# Side-chain swaps in an antibody Fv against a Microvirga helix-hairpin-helix protein

The starting design was an antibody Fv modelled against a helix-hairpin-helix domain-containing protein from Microvirga.

Target sequence: MGLDDPFPIEKCSGRVRGAILAEFQGRCPTIREVASISDAQWLTVPNIGPTTLEELRSMTHPVPNGESRPNPTGMPDGELLSRLNRLQRELNIIVGEIRARFSAGISKKNQPR

Starting design: VH: QVQLQESGPGLVKPSETLSLTCTVSGFSVSNYRLHWVRQAPGKGLEWLGVITKRGITLYNTPFTSRLTISVDTSKNQFSLKLSSVTAADTAVYYCARGEFRVLHHWGQGTLVTVSS VL: EIVLTQSPDFQSVTPKEKVTITCRASQSVRYGLHWYQQKPDQSPKLLIKHASELESGIPSRFSGSGSGTDFTLTINSLEAEDAATYYCQQSEGDSATFGQGTKLEIK

Predicted complex (target, then binder):
């Protein structure tokens, strides 16, 4: 699935599909457009929380059939560091969701925007 | 046809509050992300901030203590207030409508001069 | 803070030639880089979004490429009305920062 192909919006729930279409004025965005929107920006969209965002990210980076991820040993240093930073952001998102679920009633003033 | 138009005083004294209004037509302010961008004379573009459909604001870091963006849905307008201005705030101010932080439609711009 | 550095700052160009403008980000912005055109005394106009997607109504002589930190705006067969200042803008960070601009003049 190429980046300029339509985002597979039919795989989303009706609520999530509606939220995406509202942000793109009724137009189905490309996979590139969905992938290019930052996590912080997606989290400002109604009905899109961390779990939904993780699902959207899986749909913009489909796993190739029978192919593995690049071997870390073969990656250039910059690419390896970039992947580490991405994995750390993903971990922090999950930690944040866990904290939100088990910390009901805690002030949200320290939450990133 | 989508249109945005900035309005407000062209001259503001130092230390006072710069206040601008963007009046829009062809769409509702409640349905879009709305931005302010400025351009000092002879200089480049500087993004000031955005307000989302739900009133969530995000401001460019240098402006977090001085900038307020707000929406008036009944008048189909949104506004900029920048407090404690100096000569460095002299610029053309643009309002814009976008998809997230991609700015598709821009106003004509209005020059605001900060001078005694 | 993500800093965008454009090259060149200024270029005098001949009609019908190919023009290349570059934008370099201080850290990866993935595909979150957009290009705007600003003609003298006019507001900016979106040309290219998400690195390479041409905005509706923009002539096909404009194209964008790149990802991560290095991006290029290309004008194939320059026309006289393309005399303008061009800005890149990133949307990956919390703020939407712009490059310093590239001014094109027609010889």
């Amino acid at each position: 699935m190429g980046l300029d192909d339509p985002f597979p919006i039919e795989k989303c729930s009706g609520r999530v599909r509606g939220a995406i279409l509202a942000e793109f004025q009724g137009r189905c965005p490309t996979i590139r457009e969905v992938a290019s929107i930052s996590d912080a920006q997606w989290l400002t969209v109604p009905n899109i929380g961390p779990t939904t965002l993780e699902e959207l990210r899986s749909m913009t980076h489909p796993v190739p059939n029978g192919e593995s991820r690049p071997n870390p040993t073969g990656m250039p240093d910059g690419e390896l560091l970039s992947r580490l930073n991405r994995l750390q952001r993903e971990l922090n998102i999950i930690v944040g969701e866990i904290r939100a679920r088990f910390s009901a009633g805690i002030s949200k003033k320290n939450q990133p925007r | 046809q989508v249109q945005l138009q900035e309005s407000g005083p062209g001259l503001v004294k130092p230390s006072e509050t710069l206040s601008l209004t963007c009046t829009v037509s062809g769409f509702s302010v409640s349905n879009y992300r709305l931005h302010w961008v400025r351009q000092a004379p002879g200089k480049g573009l500087e993004w000031l901030g955005v307000i989302t459909k739900r009133g969530i604001t995000l401001y460019n870091t240098p402006f977090t203590s001085r900038l307020t963006i707000s929406v008036d849905t009944s008048k189909n307008q949104f506004s900029l207030k920048l407090s404690s201005v100096t000569a460095a705030d002299t610029a053309v101010y643009y309002c814009a409508r976008g998809e997230f932080r991609v700015l598709h439609h821009w106003g004509q711009g209005t020059l605001v001069t900060v001078s005694s | 803070e993500i800093v965008l550095t454009q090259s060149p700052d200024f270029q005098s160009v001949t009609p019908k030639e190919k023009v290349t403008i570059t934008c370099r980000a201080s850290q990866s912005v993935r595909y979150g880089l957009h290009w705007y055109q600003q003609k003298p005394d006019q507001s900016p106009k979106l040309l290219i979004k998400h690195a390479s997607e041409l905005e509706s109504g923009i002539p096909s002589r404009f194209s964008g490429s790149g990802s991560g930190t290095d991006f290029t705006l290309t004008i194939n067969s320059l026309e006289a009305e393309d005399a303008a200042t061009y800005y890149c803008q990133q949307s990956e960070g919390d703020s939407a920062t712009f490059g310093q601009g590239t001014k094109l003049e027609i010889k």

Every structure and binding outcome described here was predicted by computation, and none was measured. Binder residues carry H: for the heavy chain or L: for the light chain, and residues without a prefix belong to the target. Numbering is sequential along each chain.

In the starting model, H:Phe100 of CDR-H3 sat among the target's Glu23, Phe24, Ile37, Gln41, Trp42 and Val45, a largely hydrophobic patch. Around it, H:Arg33 and H:Lys53 formed salt bridges with Glu23, and H:Glu99 paired with Arg27. The light chain covered the helix bearing Arg32, Glu33 and Ser36, mainly through CDR-L1 and CDR-L2, while the framework residue L:Lys49 paired with Glu33.

A script chose the swaps. Each variant was built on the current lead, the best design up to that point, which at first was the starting design.

## 1. H:Glu99Tyr

H:Glu99 in CDR-H3 lay against Phe24 and formed a salt bridge with Arg27, although it also sat near the like-charged Glu33. With tyrosine there, the variant ranked worse and was set aside.

The tyrosine kept the Phe24 contact and hydrogen-bonded to Arg27 and Glu33, while H:Lys53 lost its hydrogen bond to the Ala22 backbone. Neutral hydrogen bonds were probably a poor exchange for the charge pairing with Arg27.

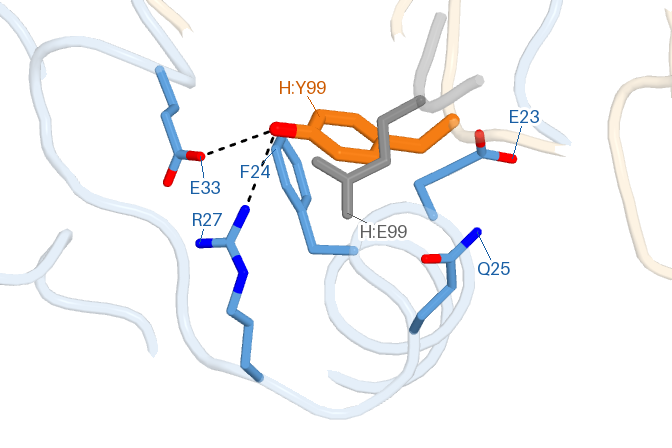
H:Glu99Tyr, with the old side chain in gray, the new one in orange, and the target's Glu23, Phe24, Gln25, Arg27 and Glu33 in blue. Throughout, dashed lines are the polar contacts of just the one model drawn; only those that persist from model to model count as bonds in the text.

## 2. L:Gly32Ala

This swap added a methyl group to a CDR-L1 glycine that only grazed Ser36. Predicted affinity was higher, and the variant became the current lead.

Alanine touched Ser36 just as lightly, so the contacts did not explain the gain. It may have steadied the loop, since alanine allows fewer backbone conformations than glycine.

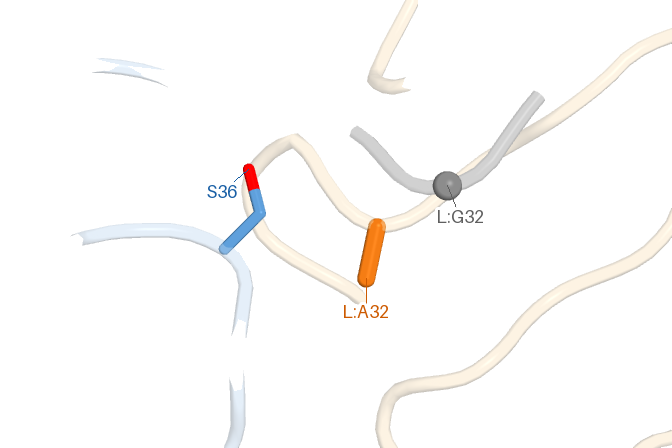
L:Gly32Ala beside the target's Ser36.

## 3. H:Gly55Leu/L:Ser52Tyr

In the current lead, H:Gly55 in CDR-H2 had no consistent contact with the target, and L:Ser52 in CDR-L2 brushed Asp4 and Arg32. Together the swaps were predicted to weaken binding, and neither was kept.

The leucine found no partner. The tyrosine settled against Arg32, while L:Glu53 lost its packing against that residue. The ring may have displaced its neighbour, though a backbone cost from replacing the glycine was also possible.

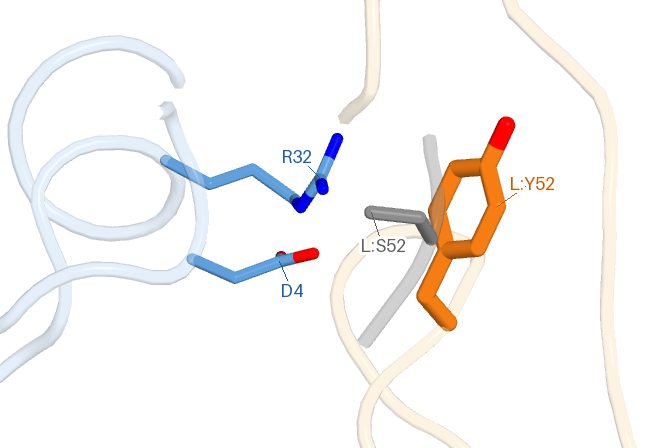
L:Ser52Tyr with the target's Asp4 and Arg32.

## 4. L:Glu53Asp/L:Ser91Tyr

L:Glu53 in CDR-L2 hydrogen-bonded to Thr30 and rested against Thr30, Arg32 and Glu33, with its charge close to those of Asp4 and Glu33. L:Ser91 in CDR-L3 made a backbone hydrogen bond to Gln41. The variant ranked far worse than the current lead.

The pose shifted, and the salt bridge from L:Lys49 to Glu33 disappeared. The shorter aspartate gave up the glutamate's favorable contacts yet stayed near the charge of Glu33. The tyrosine kept the backbone bond and pressed against Ser36 and Ile37. Lost reach, added bulk or both could have moved the binder.

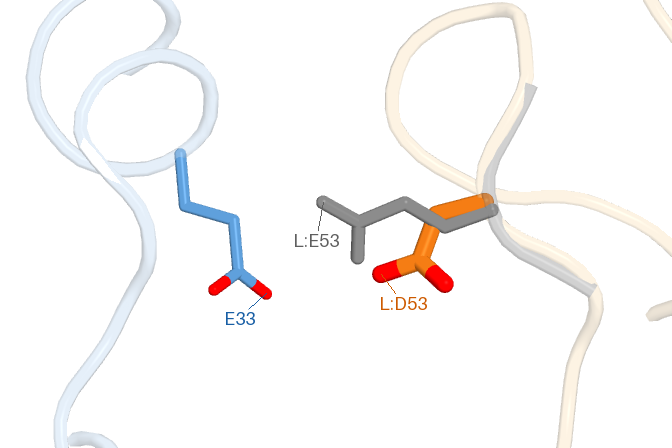
L:Glu53Asp near the target's Glu33, with the old binder laid onto the new pose.

## 5. H:Tyr59Lys/L:Tyr31Phe

H:Tyr59 in CDR-H2 made no lasting target contact, whereas L:Tyr31 in CDR-L1 leaned on Leu3 and Arg32. Predicted binding was about the same, and the current lead stayed.

Phenylalanine preserved those contacts, and the lysine did not engage the target. This suggested that the ring mattered more than the hydroxyl at L:31.

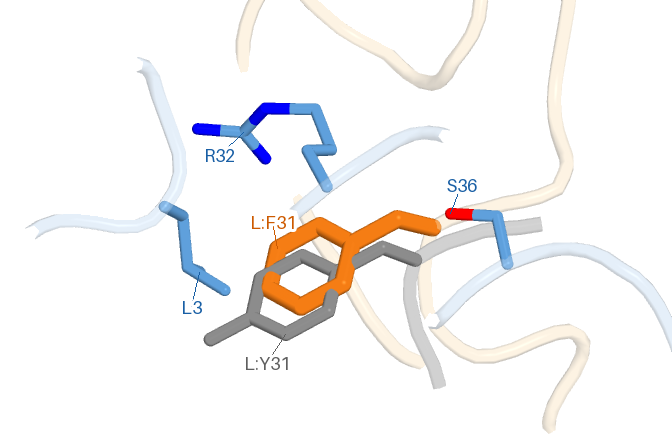
L:Tyr31Phe among the target's Leu3, Arg32 and Ser36.

## 6. H:Glu99Tyr/H:Phe100Ser

These swaps changed neighbours in CDR-H3. H:Glu99 paired with Arg27 and touched Phe24 and Gln25, while H:Phe100 occupied the hydrophobic patch. Predicted affinity was far lower, and the variant was dropped.

The binder could not be placed reliably, so no new contacts could be read. H:Glu99Tyr alone had cost less on the starting design, which suggested that losing the phenyl ring added much of the damage. A small polar serine would cover little of that patch.

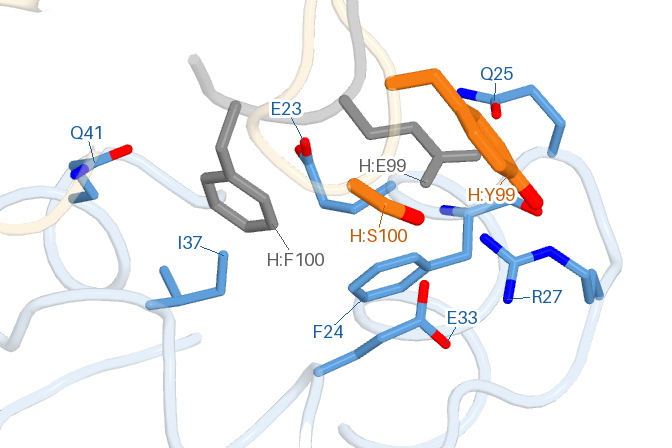
H:Glu99Tyr/H:Phe100Ser laid onto the earlier design's pose, with the target's Glu23, Phe24, Gln25, Arg27, Glu33, Ile37 and Gln41.

## 7. L:Glu92Asp/L:Asp94Glu

In CDR-L3, L:Glu92 skimmed Ser36 and Ser38, and L:Asp94 had no regular partner. Exchanging the two acids left the ranking essentially unchanged, so the swaps were not adopted.

The contacts were as sparse as before. With charge conserved, side-chain length seemed to matter little at this edge of the interface.

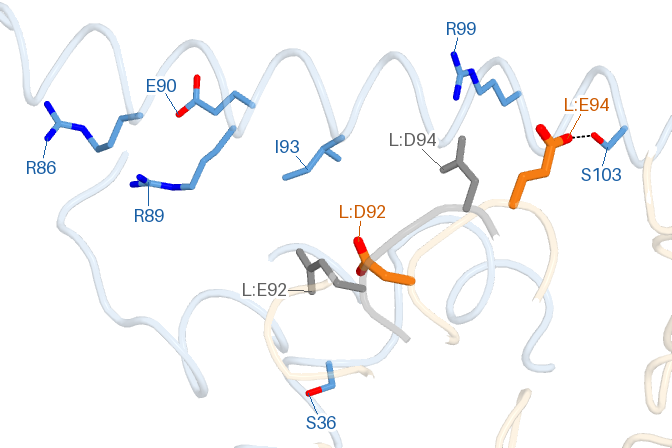
L:Glu92Asp/L:Asp94Glu with target residues including Ser36, Arg86, Arg89 and Glu90.

## 8. H:Arg54Ser/L:Glu53Ile

H:Arg54 in CDR-H2 rested on Pro46. L:Glu53 contacted Thr30, Arg32 and Glu33, with the negative charges of Asp4 and Glu33 nearby. The pair was predicted to strengthen binding, and both swaps joined L:Gly32Ala in the current lead.

The serine made only glancing contact with Thr44 and Pro46. Isoleucine gave up the Thr30 hydrogen bond but still lay against Arg32 and Glu33. Keeping that packing without charge repulsion was a plausible benefit, and the aspartate in variant 4 had done the reverse. However, neither swap was tested alone.

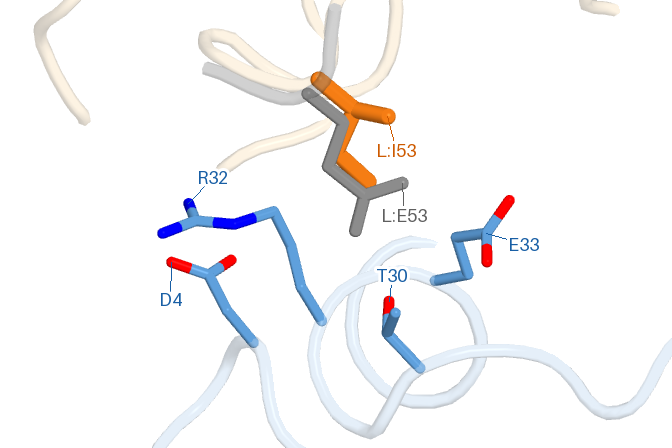
L:Glu53Ile with the target's Asp4, Thr30, Arg32 and Glu33.

## 9. H:Arg101Phe

H:Arg101 in CDR-H3 lay along Gln41 and made a backbone hydrogen bond to it. The phenylalanine variant ranked about level with the current lead and was not kept.

The ring still contacted Gln41, but the hydrogen bond was gone, and a backbone hydrogen bond appeared from L:Gly93 to Ser38. A positive charge at H:101 appeared dispensable.

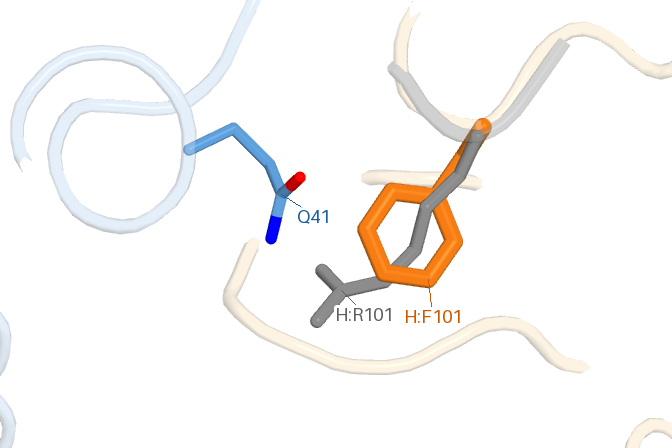
H:Arg101Phe beside the target's Gln41, with the old binder laid onto the new pose.

## 10. H:Phe100Trp

H:Phe100 was surrounded by Glu23, Phe24, Ile37, Gln41, Trp42 and Val45. With tryptophan in its place, predicted binding was weaker, so phenylalanine stayed.

The indole touched the same residues, and L:His50 even gained a hydrogen bond to Ser36, so the contacts alone did not account for the loss. The site may have matched a phenyl ring more closely than a larger, somewhat more polar one.

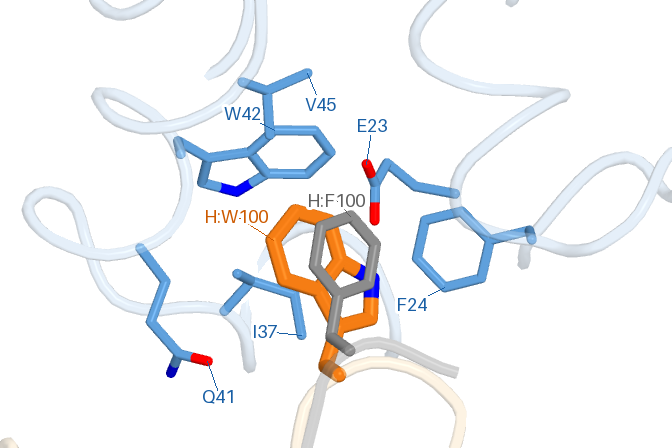
H:Phe100Trp among the target's Glu23, Phe24, Ile37, Gln41, Trp42 and Val45.

## 11. H:His104Asn

H:His104 in CDR-H3 had no persistent contact with the target. Swapping it for asparagine hardly moved predicted affinity, and the current lead was retained.

The asparagine just reached Gln25. Elsewhere, H:Arg97 gained a hydrogen bond to Gln25 and H:Lys53 lost its bond to the Ala22 backbone, small changes that may have offset each other.

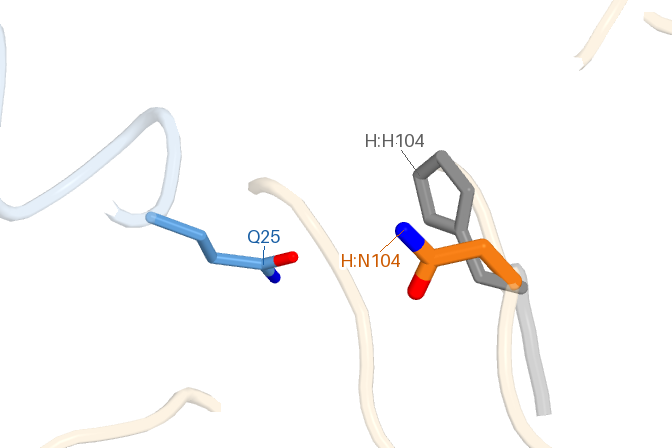
H:His104Asn near the target's Gln25.

## 12. H:Thr52Asp

H:Thr52 in CDR-H2 touched Thr44 only lightly. The aspartate variant ranked about the same and was not carried forward.

Contact with Thr44 remained faint, but the pose shifted, H:Ile56 came away from Thr44, and H:Arg97 hydrogen-bonded to Gln25. The new charge found no partner, which may be why it brought no advantage.

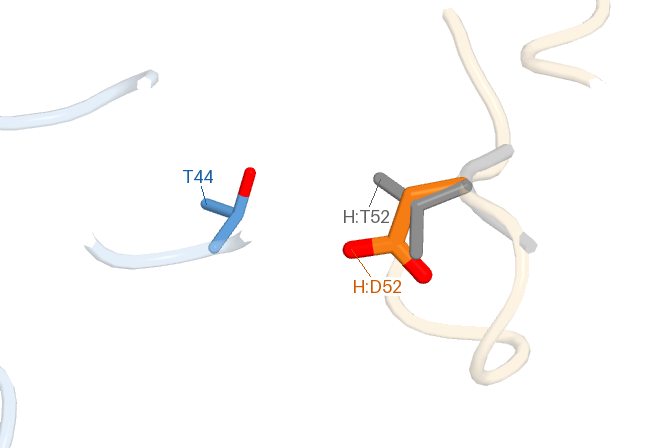
H:Thr52Asp beside the target's Thr44, with the old binder laid onto the new pose.

## 13. H:Tyr32Ala/L:Tyr31Arg

H:Tyr32 in CDR-H1 sat against Gln25, and L:Tyr31 against Leu3 and Arg32. Predicted binding was far weaker after these swaps, so both tyrosines stayed.

The alanine no longer reached the target. The arginine lost Leu3 and, while still touching Arg32, put a positive charge beside it. H:Ile56 also left Thr44, and new hydrogen bonds to Gln25 from H:Arg97 and H:Glu99 did not compensate. Lost aromatic packing and charge repulsion were both likely costs, but their shares could not be separated.

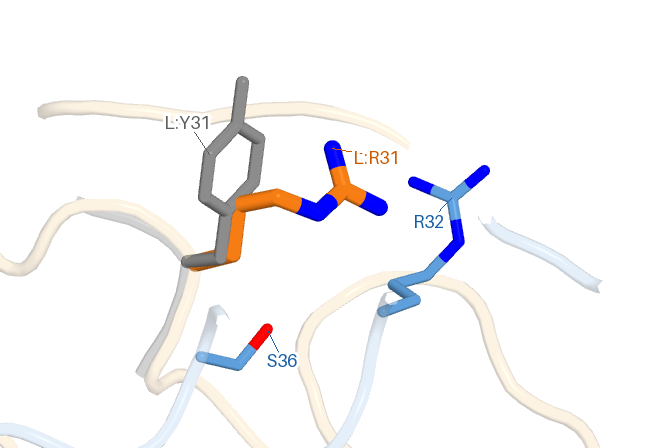
L:Tyr31Arg with the target's Arg32 and Ser36, the old binder laid onto the new pose.

## 14. H:Arg101Leu/L:Ala51Glu

H:Arg101 contacted Gln41 through packing and a backbone hydrogen bond, while L:Ala51 in CDR-L2 scarcely reached Arg32. This variant ranked better and took over as the current lead.

The glutamate formed a salt bridge with Arg32. Leucine stayed against Gln41, although the backbone hydrogen bonds to that residue from H:101 and L:Ser91 were lost. Since another hydrophobic residue at H:101 had been neutral in variant 9, the salt bridge was an attractive explanation, but a contribution from leucine could not be excluded.

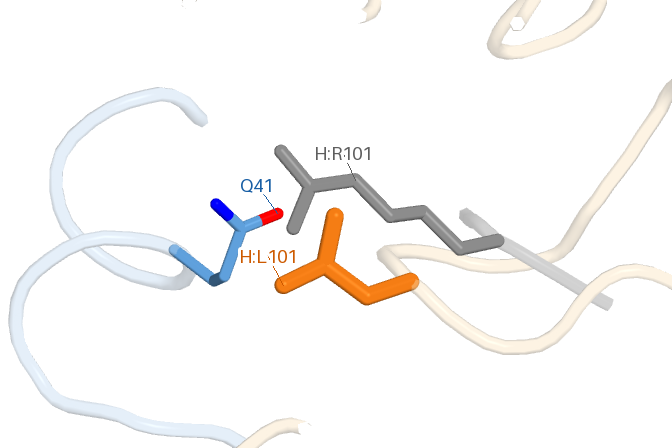
H:Arg101Leu beside the target's Gln41.

## 15. H:Glu99Asp

H:Glu99 still lay against Phe24 and paired with Arg27. Shortening it by one methylene group was predicted to weaken binding greatly, and the swap was discarded.

Aspartate made only marginal contact with Glu23 and Arg27, losing the salt bridge and the Phe24 packing. L:Lys49 also lost its salt bridge with Glu33, although L:Ala32 now packed against Ser36. Taken with variant 1, this suggested that the position needed both negative charge and the reach of glutamate.

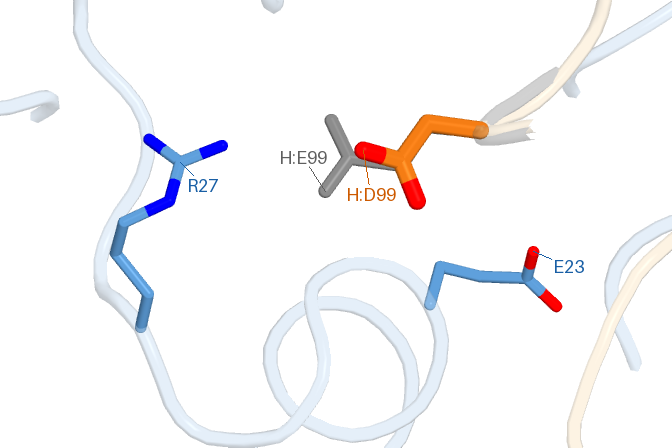
H:Glu99Asp near the target's Glu23 and Arg27, with the old binder laid onto the new pose.

## 16. H:Arg33Lys/H:Phe100Val

H:Arg33 in CDR-H1 formed a salt bridge with Glu23 and hydrogen bonds to Gln41 and Thr44, next to H:Phe100 in the hydrophobic patch. The variant ranked far worse, leaving the current lead in place.

No trustworthy binding pose emerged. Lysine keeps the charge but lacks arginine's broad hydrogen-bonding group, and valine is hydrophobic but much smaller than phenylalanine. Either loss could have undermined the centre of the interface.

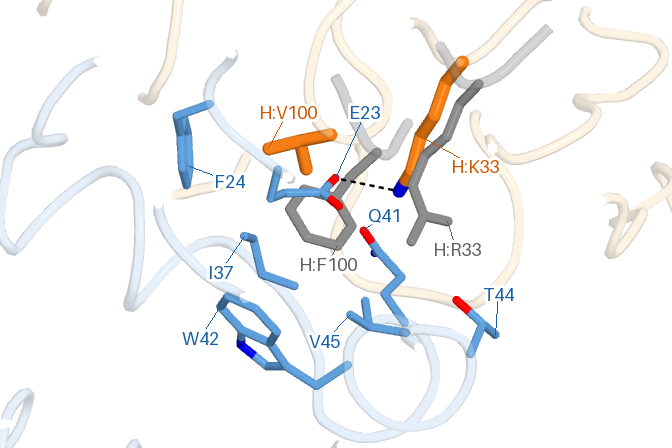
H:Arg33Lys/H:Phe100Val with the target's Glu23, Phe24, Ile37, Gln41, Trp42, Thr44 and Val45.

## 17. L:Tyr31Phe

L:Tyr31, resting on Leu3 and Arg32, was this time swapped alone. Predicted affinity was about unchanged, and the tyrosine was kept.

Phenylalanine held on to Leu3 but no longer packed against Arg32. As in variant 5, the hydroxyl seemed to contribute little.

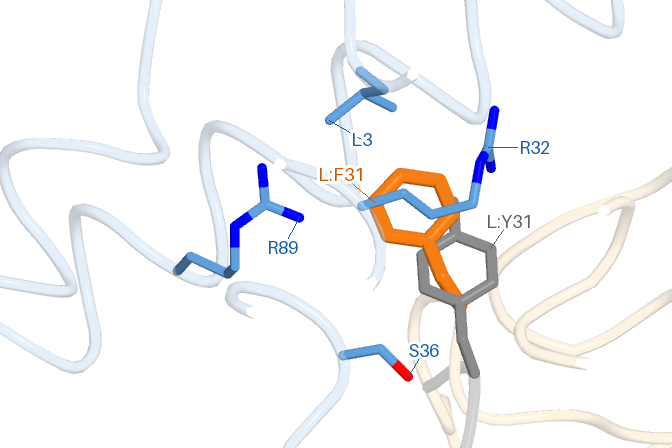
L:Tyr31Phe with the target's Leu3, Arg32, Ser36 and Arg89.

## The final design

The best design was variant 14, which carried H:Arg54Ser/H:Arg101Leu/L:Gly32Ala/L:Ala51Glu/L:Glu53Ile. It ranked far better than the starting design, and its interface was predicted with confidence.

Final design: VH: QVQLQESGPGLVKPSETLSLTCTVSGFSVSNYRLHWVRQAPGKGLEWLGVITKSGITLYNTPFTSRLTISVDTSKNQFSLKLSSVTAADTAVYYCARGEFLVLHHWGQGTLVTVSS VL: EIVLTQSPDFQSVTPKEKVTITCRASQSVRYALHWYQQKPDQSPKLLIKHESILESGIPSRFSGSGSGTDFTLTINSLEAEDAATYYCQQSEGDSATFGQGTKLEIK

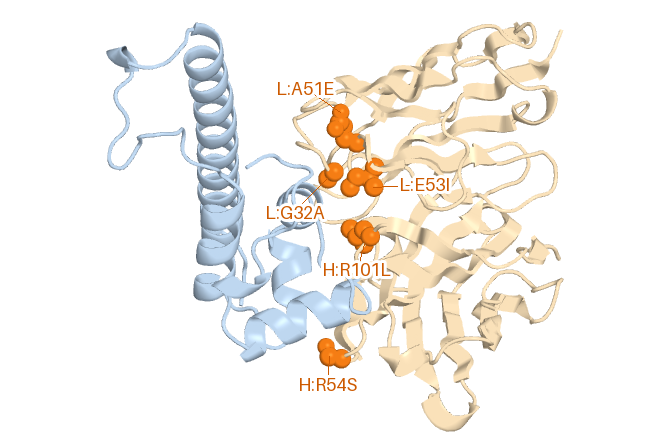
The whole final complex, with the target in pale blue, the binder in pale orange, and side chains that differ from the start as orange spheres.

## What this target wants from a binder

On the heavy chain, the predictions favored phenylalanine at H:100 for the patch around Phe24, Ile37, Trp42 and Val45, and glutamate at H:99 to reach Arg27. Every lead also kept H:Arg33 and H:Lys53, which paired with Glu23, and H:Tyr32, which met Gln25, although none of these was tested alone. Arginine, phenylalanine and leucine were all accommodated against Gln41 at H:101.

On the light chain, the predictions favored matching the neighbouring, opposite charges of Arg32 and Glu33. The best arrangement had an acid at L:51 for Arg32, lysine at L:49 for Glu33, and an uncharged isoleucine at L:53 lying across both. The swaps at L:51 and L:53 each arrived with a heavy-chain swap, so their individual value remained an inference. Alanine was preferred to glycine at L:32, and either tyrosine or phenylalanine served at L:31.

The predictions argued against shortening or neutralizing H:Glu99 and against changing the size of H:Phe100. On the evidence of paired swaps only, they also disfavored a positive charge at L:31 beside Arg32, a short acid at L:53, and bulky rings at L:52 or L:91. At the centre of this interface, even conservative swaps lowered predicted affinity, while the gains came from the positions around it.